The target is a putative chondroitin 4-O-sulfotransferase from Magnetofaba australis, or possibly one domain of it.

Target sequence: MLTTLRMRIADWRGRGVYEGSPNCCECIFIHIPKAAGVSVGQALNYQSNHKPYFLFQRANPSKFKRFFKFTFVRHPHDRLLSAYSFLKKGGINHQDKAFSETHLTSIESFEQFVKEWISPQRLWSIPHLHPQHYFVADKAGRIQVDFVGRLENIEADFHTVAQRLGIEATLAHKNRSDHAPYETAYDAEMARIATELYAQDFALFDYTPITGQS

The site lies mainly on its N-terminal helix, where L2, L5, I9 and W12 offer nonpolar surface and R6, R8 and R13 carry positive charge. The binder is a 70-residue minibinder that meets this site with its first, third and fourth helices.

Starting design: DNELKRFLKEFYEKFKDYLSPSFRKFFEKLARKADTMTEDELEKELKKLLKEYPDDFDFFEEKLDEFMDQ

Predicted complex (target, then binder):
């Protein structure tokens, strides 16, 4: 209502969520944390943030309909490990460090994090833990972007994005895991817990859950 | 009740004497007709006000921000 009006006024003045890269490129990259966003953003010279699709839709429905919208997703078990490792090291900004100091100081392992700390409510404590569908799907589970690339197929999917944008761009590096193979980090209980927590992501993006080590 | 339409009427009634004569006349018509207009129509009119009366619109934005911060 009035919040939406303020967002629209900001856009009319050339500010807000479309300022910079979205307006310049006439595209919207929905940057899901820990799902290749830095590599993709760098390759496209696109300054992104972690804003969900509905902020762009509310700020300017006409631009949202017209602009090419894309995202990259990651296997939810893999992404959860990546988020834990990143935050445990203090992340990259003040908010990440504060989160780590407040919540992760007493957490000594990924196993402890999954079995003892994380919960349905705690997924919403920091964007790195938010379900991926929050960024790109409506409440009915309908994807609101034009293209969903996958970290696990990043070379081909990035090529598709570059073609749709009509540009020549290459990834500086192949995307690679910032941790050991994620399958080895899960026992069966951990895999089940994470599968339940991110059940909508597994279904929506057609990922197969791992079963974990026995 | 539509919060946007309510705010437009309250803004006019409270601040009309602070507005330039031309902006005041245009806004008076907008506030009076708000109940019969869609949100898209209201936004089109507000966008015209921004374009035609940028200083008065700055005042409107200031009061919108104050209203929302309460």
């Amino acid at each position: 209502m009035l919040t939406t009006l303020r967002m629209r006024i900001a856009d009319w003045r050339g500010r807000g969520v479309y300022e910079g890269s979205p307006n310049c490129c006439e595209c919207i990259f929905i940057h899901i944390p820990k799902a290749a966003g830095v590599s993709v953003g760098q390759a496209l010279n696109y300054q992104s943030n972690h804003k969900p699709y509905f902020l762009f839709q509310r700020a300017n429905p006409s631009k949202f309909k017209r602009f090419f919208k894309f995202t990259f997703v990651r296997h939810p078990h893999d992404r959860l490990l990546s988020a834990y490792s990143f935050l445990k090291k203090g992340g990259i900004n003040h908010q990440d460090k504060a989160f780590s100091e407040t919540h992760l100081t007493s957490i000594e392992s990924f196993e402890q994090f999954v079995k003892e700390w994380i919960s349905p409510q705690r997924l919403w404590s920091i964007p790195h833990l938010h379900p991926q569908h929050y960024f790109v799907a409506d409440k009915a589970g309908r994807i609101q972007v034009d293209f969903v690339g996958r970290l696990e197929n990043i070379e081909a999917d990035f090529h598709t994005v570059a073609q749709r944008l009509g540009i020549e761009a290459t990834l500086a590096h192949k995307n690679r895991s910032d941790h050991a193979p994620y399958e080895t980090a899960y026992d069966a209980e951990m895999a089940r817990i994470a599968t339940e927590l991110y059940a909508q992501d597994f279904a929506l993006f057609d990922y197969t859950p791992i079963t974990g080590q026995s | 009740d539509n919060e946007l339409k309510r705010f437009l009427k309250e803004f006019y009634e409270k601040f009309k004497d602070y507005l330039s004569p031309s902006f005041r006349k245009f806004f008076e018509k907008l506030a009076r007709k708000a109940d019969t207009m869609t949100e898209d129509e209201l936004e089109k009119e507000l966008k015209k006000l921004l374009k035609e009366y940028p200083d008065d619109f700055d005042f409107f934005e200031e009061k919108l921000d104050e209203f929302m911060d309460q």

All structures here, and all verdicts on whether a change strengthens, weakens or maintains binding, come from computation rather than measurement.

The first trial, L46E/L50F, gives a far poorer predicted binder. Both leucines sit on binder helix 3, L46 against the target's L5 and W12, and L50 against its W12 and R13. The variant cannot be placed reliably, so its contacts are unknown. A charge in this greasy patch is probably costly, though the bulkier phenylalanine may contribute.

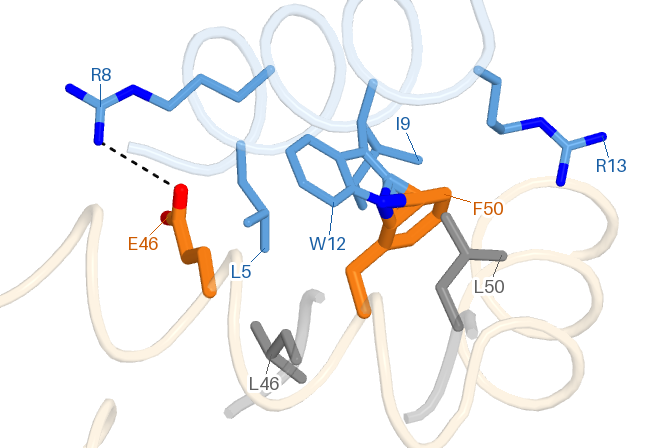
L46E/L50F near target L5, I9 and W12, with old side chains gray, new ones orange and target residues blue. Here and below, any dashes link polar atoms that lie close in one sampled model; only those that persist from model to model count as bonds in the text.

E3Y/L64G is expected to reduce affinity sharply. Binder E3, on helix 1, touches the target's M1 and L2, while L64, on helix 4, covers its L2, L5 and R6. No dependable binding mode emerges. Glycine removes a central side chain and tends to destabilize helices, making it the likelier culprit.

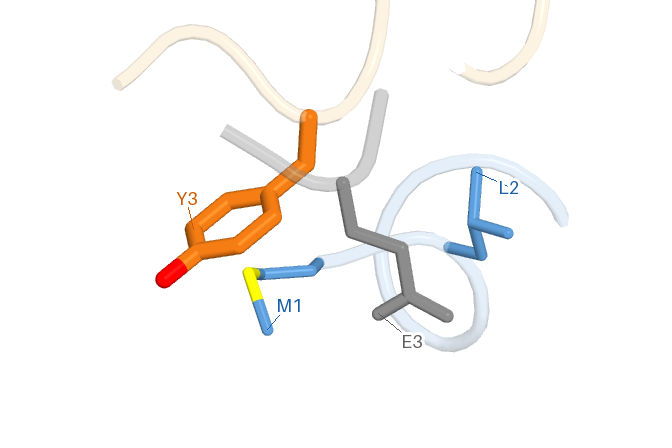
E3Y beside target M1 and L2, with the variant laid onto the earlier design's pose.

F26R/E43L is about level by the score and is not kept. Position 26, on binder helix 2, has no steady contact with the target as either residue. E43, on helix 3, lies against the target's R8 and W12 and forms a salt bridge with R8, whereas leucine only grazes L5, R8 and W12. Nearby, binder L46 loses its contacts while L4 and F60 reach target L5, so losses and gains may cancel.

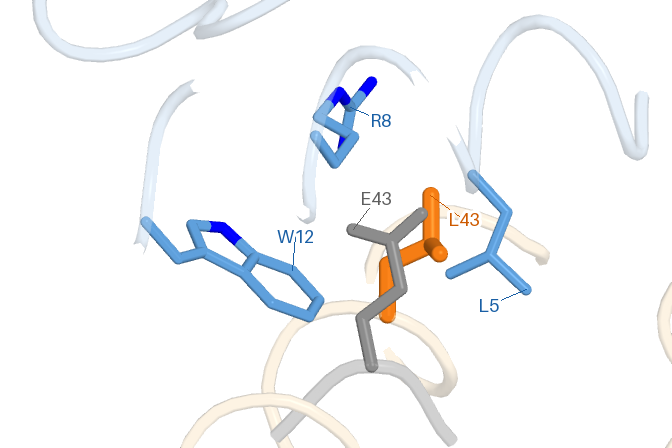
E43L with target L5, R8 and W12.

D40E/E43L is superior by the score and becomes the best design so far. L43 and the surrounding contacts behave as in the previous trial. On helix 3, however, D40 has no steady partner, while the longer glutamate forms a salt bridge with the target's R8. The comparison suggests that the benefit comes from keeping an acid paired with R8, although D40E is not tested alone.

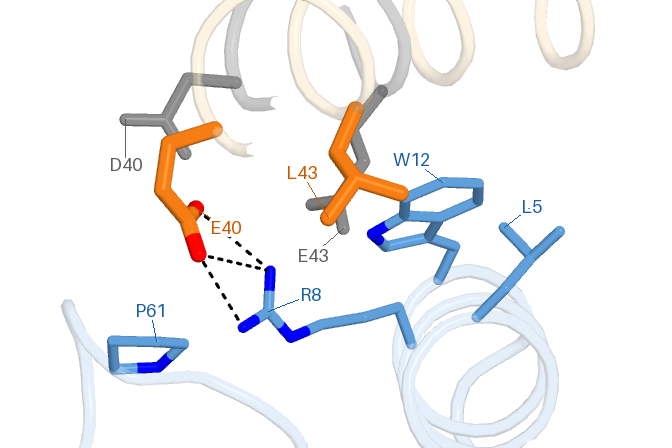
D40E/E43L with target L5, R8, W12 and P61.

Next, E3M/L64G yields a much poorer predicted binder. The originals still touch the target's M1 and L2, and its L2, L5 and R6, respectively, but the variant has no trustworthy placement. Two different substitutions at position 3 have now fared badly alongside G64, which strengthens the suspicion that the leucine's loss is responsible.

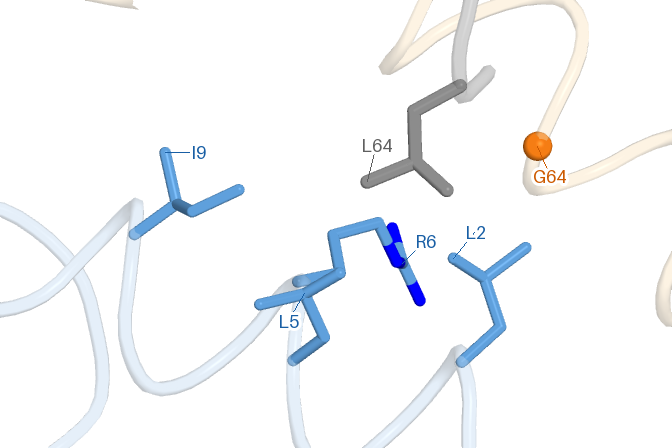
L64G facing target L2, L5, R6 and I9.

K47Y/F57E is far inferior by the score. Binder K47, on helix 3, rests against the target's W12, and F57, on helix 4, against its I9 and R13. The model finds no convincing complex. Glutamate might seem to suit a nearby arginine, but it probably cannot replace a ring's cover over I9, and the tyrosine's part is unknown.

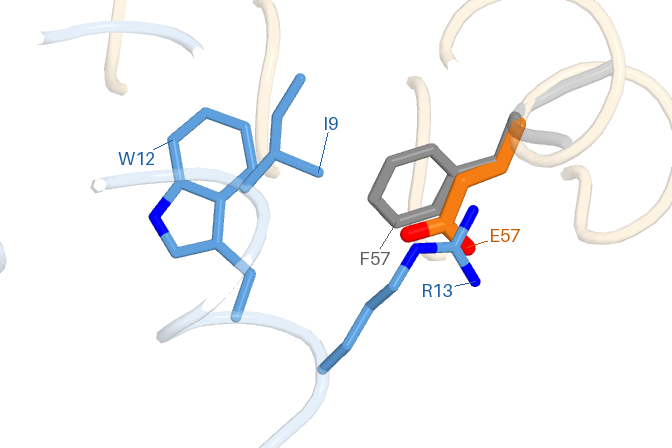
F57E near target I9, W12 and R13, with the variant superimposed on the earlier design's pose.

With E61Y/L64F, affinity is expected to fall steeply. On binder helix 4, Y61 keeps the glutamate's contacts with target I9 and R13 and adds A10, but cannot form its salt bridge to R13. F64 adds I9 to the leucine's partners. Helix 3 gains contact with target W12, while binder F7 and F60 lose theirs with L2 and L5. The added nonpolar contact apparently does not repay these losses.

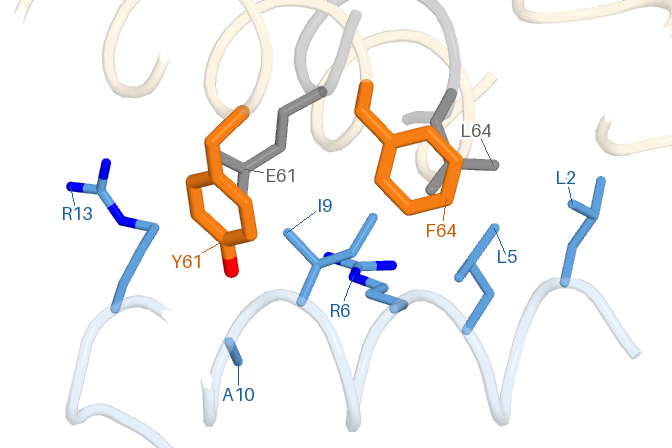
E61Y/L64F with target L2, L5, R6, I9, A10 and R13.

F7A/D58P also makes a far poorer predicted binder. F7, on binder helix 1, leans on the target's L2, and D58, on helix 4, forms a salt bridge with its R13. The variant's position is uncertain, and either change could be to blame: alanine removes most of a hydrophobic side chain, and proline removes a charge and can distort a helix.

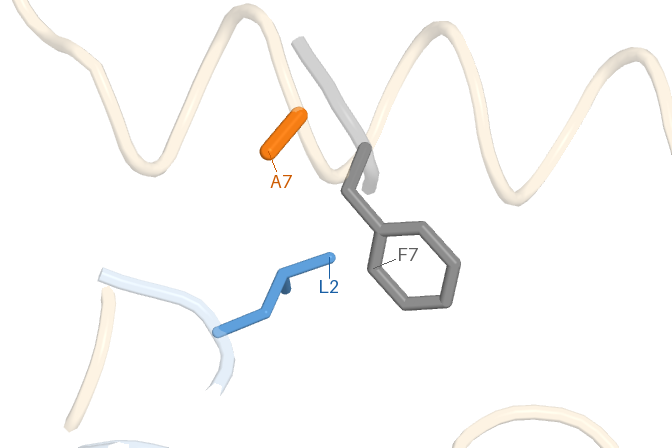
F7A beside target L2.

D58I/F67V is expected to reduce affinity greatly. I58 merely brushes the target's R13, with which aspartate forms a salt bridge. Farther along helix 4, valine loses the hold that F67 has on target L2. Binder E3 also leaves L2, and L4 and F60 leave L5, so the interface appears to loosen at both ends.

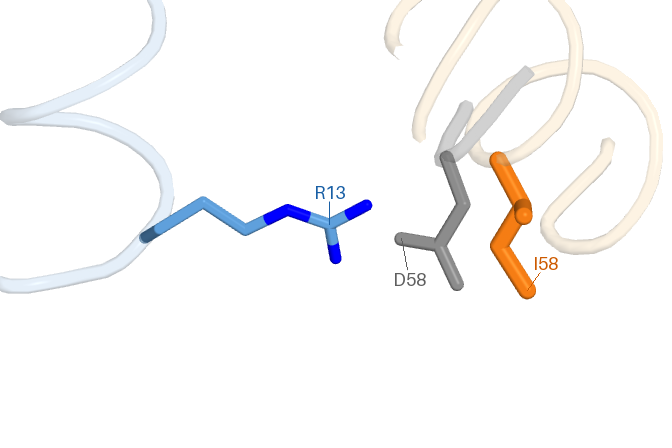
D58I beside target R13.

K47H/F57Y is inferior by the score, though less drastically. Histidine still touches the target's W12, and tyrosine still touches its I9 and R13. The contacts do not explain the decline.

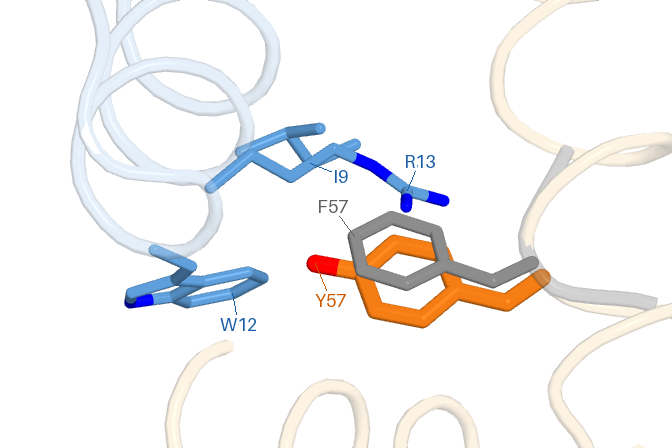
F57Y with target I9, W12 and R13.

L4V/L64E produces a much poorer predicted binder, with no reliable placement on the target. Binder L4, on helix 1, shares target L5 with L64, and valine shortens its reach. Glutamate at 64 could in principle pair with target R6, but would put a charge against L2 and L5, probably a bad exchange.

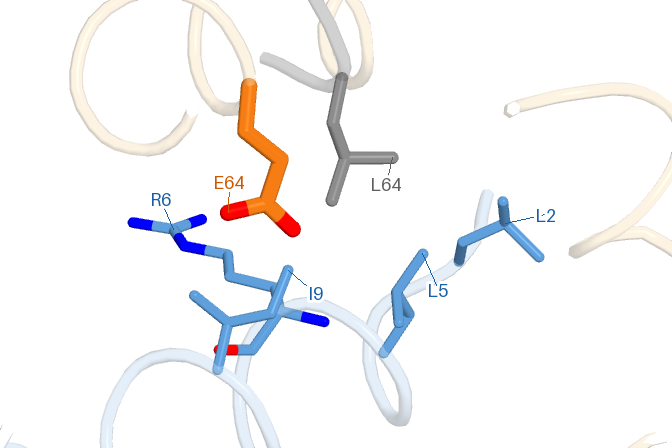
L64E facing target L2, L5, R6 and I9.

K47M/D65E is expected to enhance affinity and becomes the best design so far, carrying D40E/E43L forward. Where lysine touches the target's W12, methionine lies against its R8 and I9, and binder K51 takes over at W12. E65, on helix 4, preserves the aspartate's salt bridge to target R6. Binder L43 gains contact with T4 and L46 regains L5, while some contacts made by L4, E61 and L64 lapse. A flexible, uncharged side chain plausibly suits this spot beside R8 better than lysine, but the two changes are not separated.

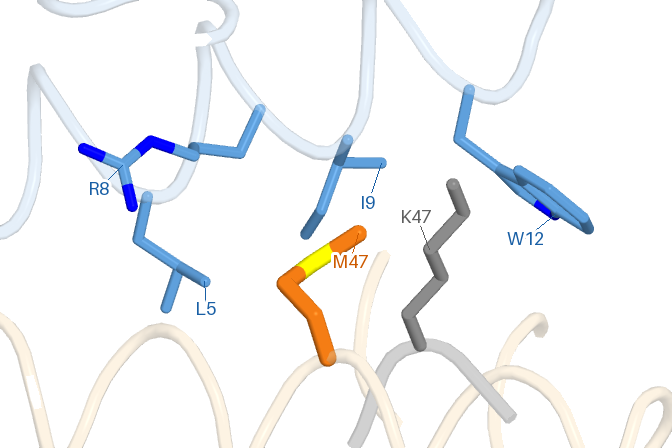
K47M with target L5, R8, I9 and W12.

Against this design, F57W/E61Q is far inferior by the score. Tryptophan touches the same target residues that F57 now does: I9, W12 and R13. Glutamine stays on I9, but replaces E61's salt bridges to the target's R13 and R15 with a hydrogen bond to R13. As with E61Y, the lost charge is a likely cause, though the larger ring may also fit less well.

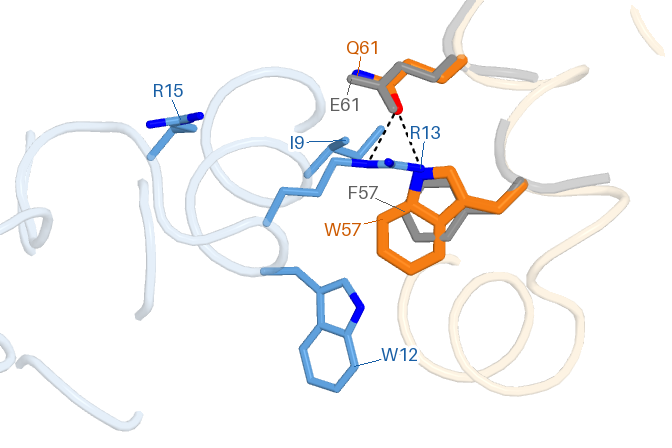
F57W/E61Q with target I9, W12, R13 and R15.

F26R/L64F leaves expected affinity about unchanged and is not adopted. Position 26 again makes no steady contact. Binder L64 now touches only the target's L5, whereas phenylalanine reaches L2, L5, R6 and I9, so wider contact need not mean a better design. This tolerance also points toward E61Y as the problem in E61Y/L64F, although the background differs.

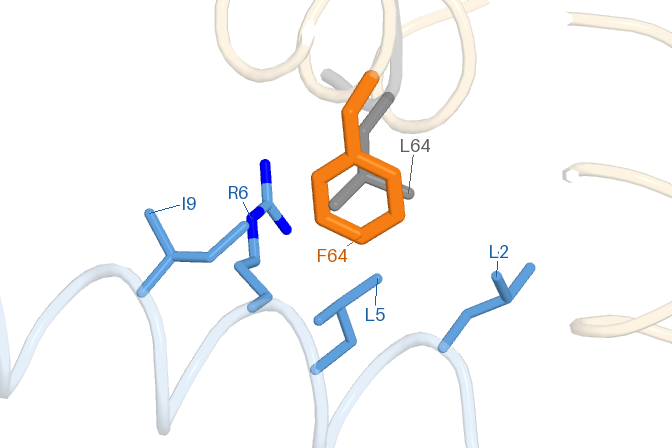
L64F, from F26R/L64F, with target L2, L5, R6 and I9.

E39D/L64F is a comparable predicted binder and is also set aside. Position 39, on binder helix 3, touches the target's M1 with either acid. F64 again spreads across L2, L5, R6 and I9, while binder F7 loses L2. Position 64 seems to accept either large hydrophobic residue.

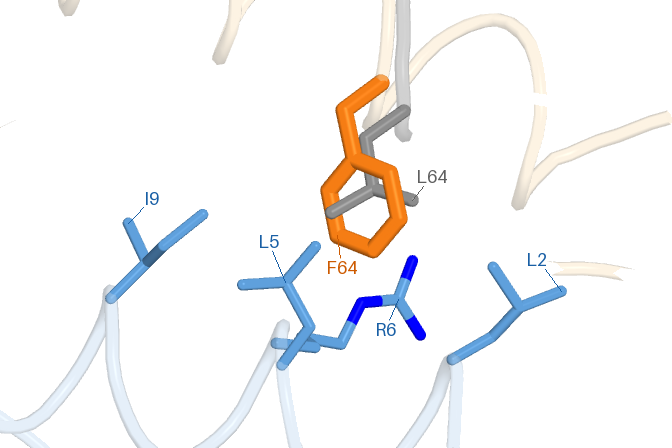
L64F, from E39D/L64F, with target L2, L5, R6 and I9.

The best design overall therefore carries D40E/E43L/K47M/D65E. It is a far better predicted binder than the starting design, and its interface is modelled with confidence.

Final design: DNELKRFLKEFYEKFKDYLSPSFRKFFEKLARKADTMTEEELLKELMKLLKEYPDDFDFFEEKLEEFMDQ

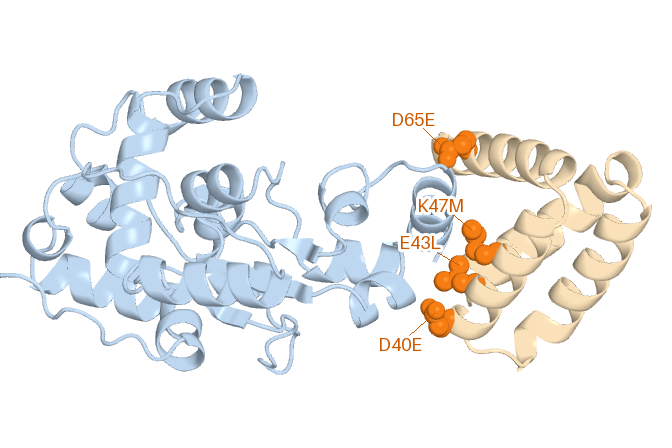
The final complex, with the target pale blue, the binder pale orange and the side chains that differ from the start as orange spheres.

The predictions favor a binder that covers the nonpolar face of the target's N-terminal helix and sets acids beside its arginines. Binder L4, F7, F67 and M68 gather around target L2, and L43, L46, F60 and L64 around L5, with phenylalanine also tolerated at 64. Methionine at 47 and phenylalanine at 57 cover I9, while F57 and K51 meet W12. Among the acids, E40 pairs with target R8, E65 with R6, D58 with R13, and E61 with R13 and R15.

Because changes come in pairs, individual blame remains an inference. Still, the predictions argue against glutamate at 46, 57 or 64, glycine at 64, smaller side chains at 7 or 67, and giving up the negative charge at 58 or 61. Larger aromatic side chains show no predicted advantage merely for touching more of the target.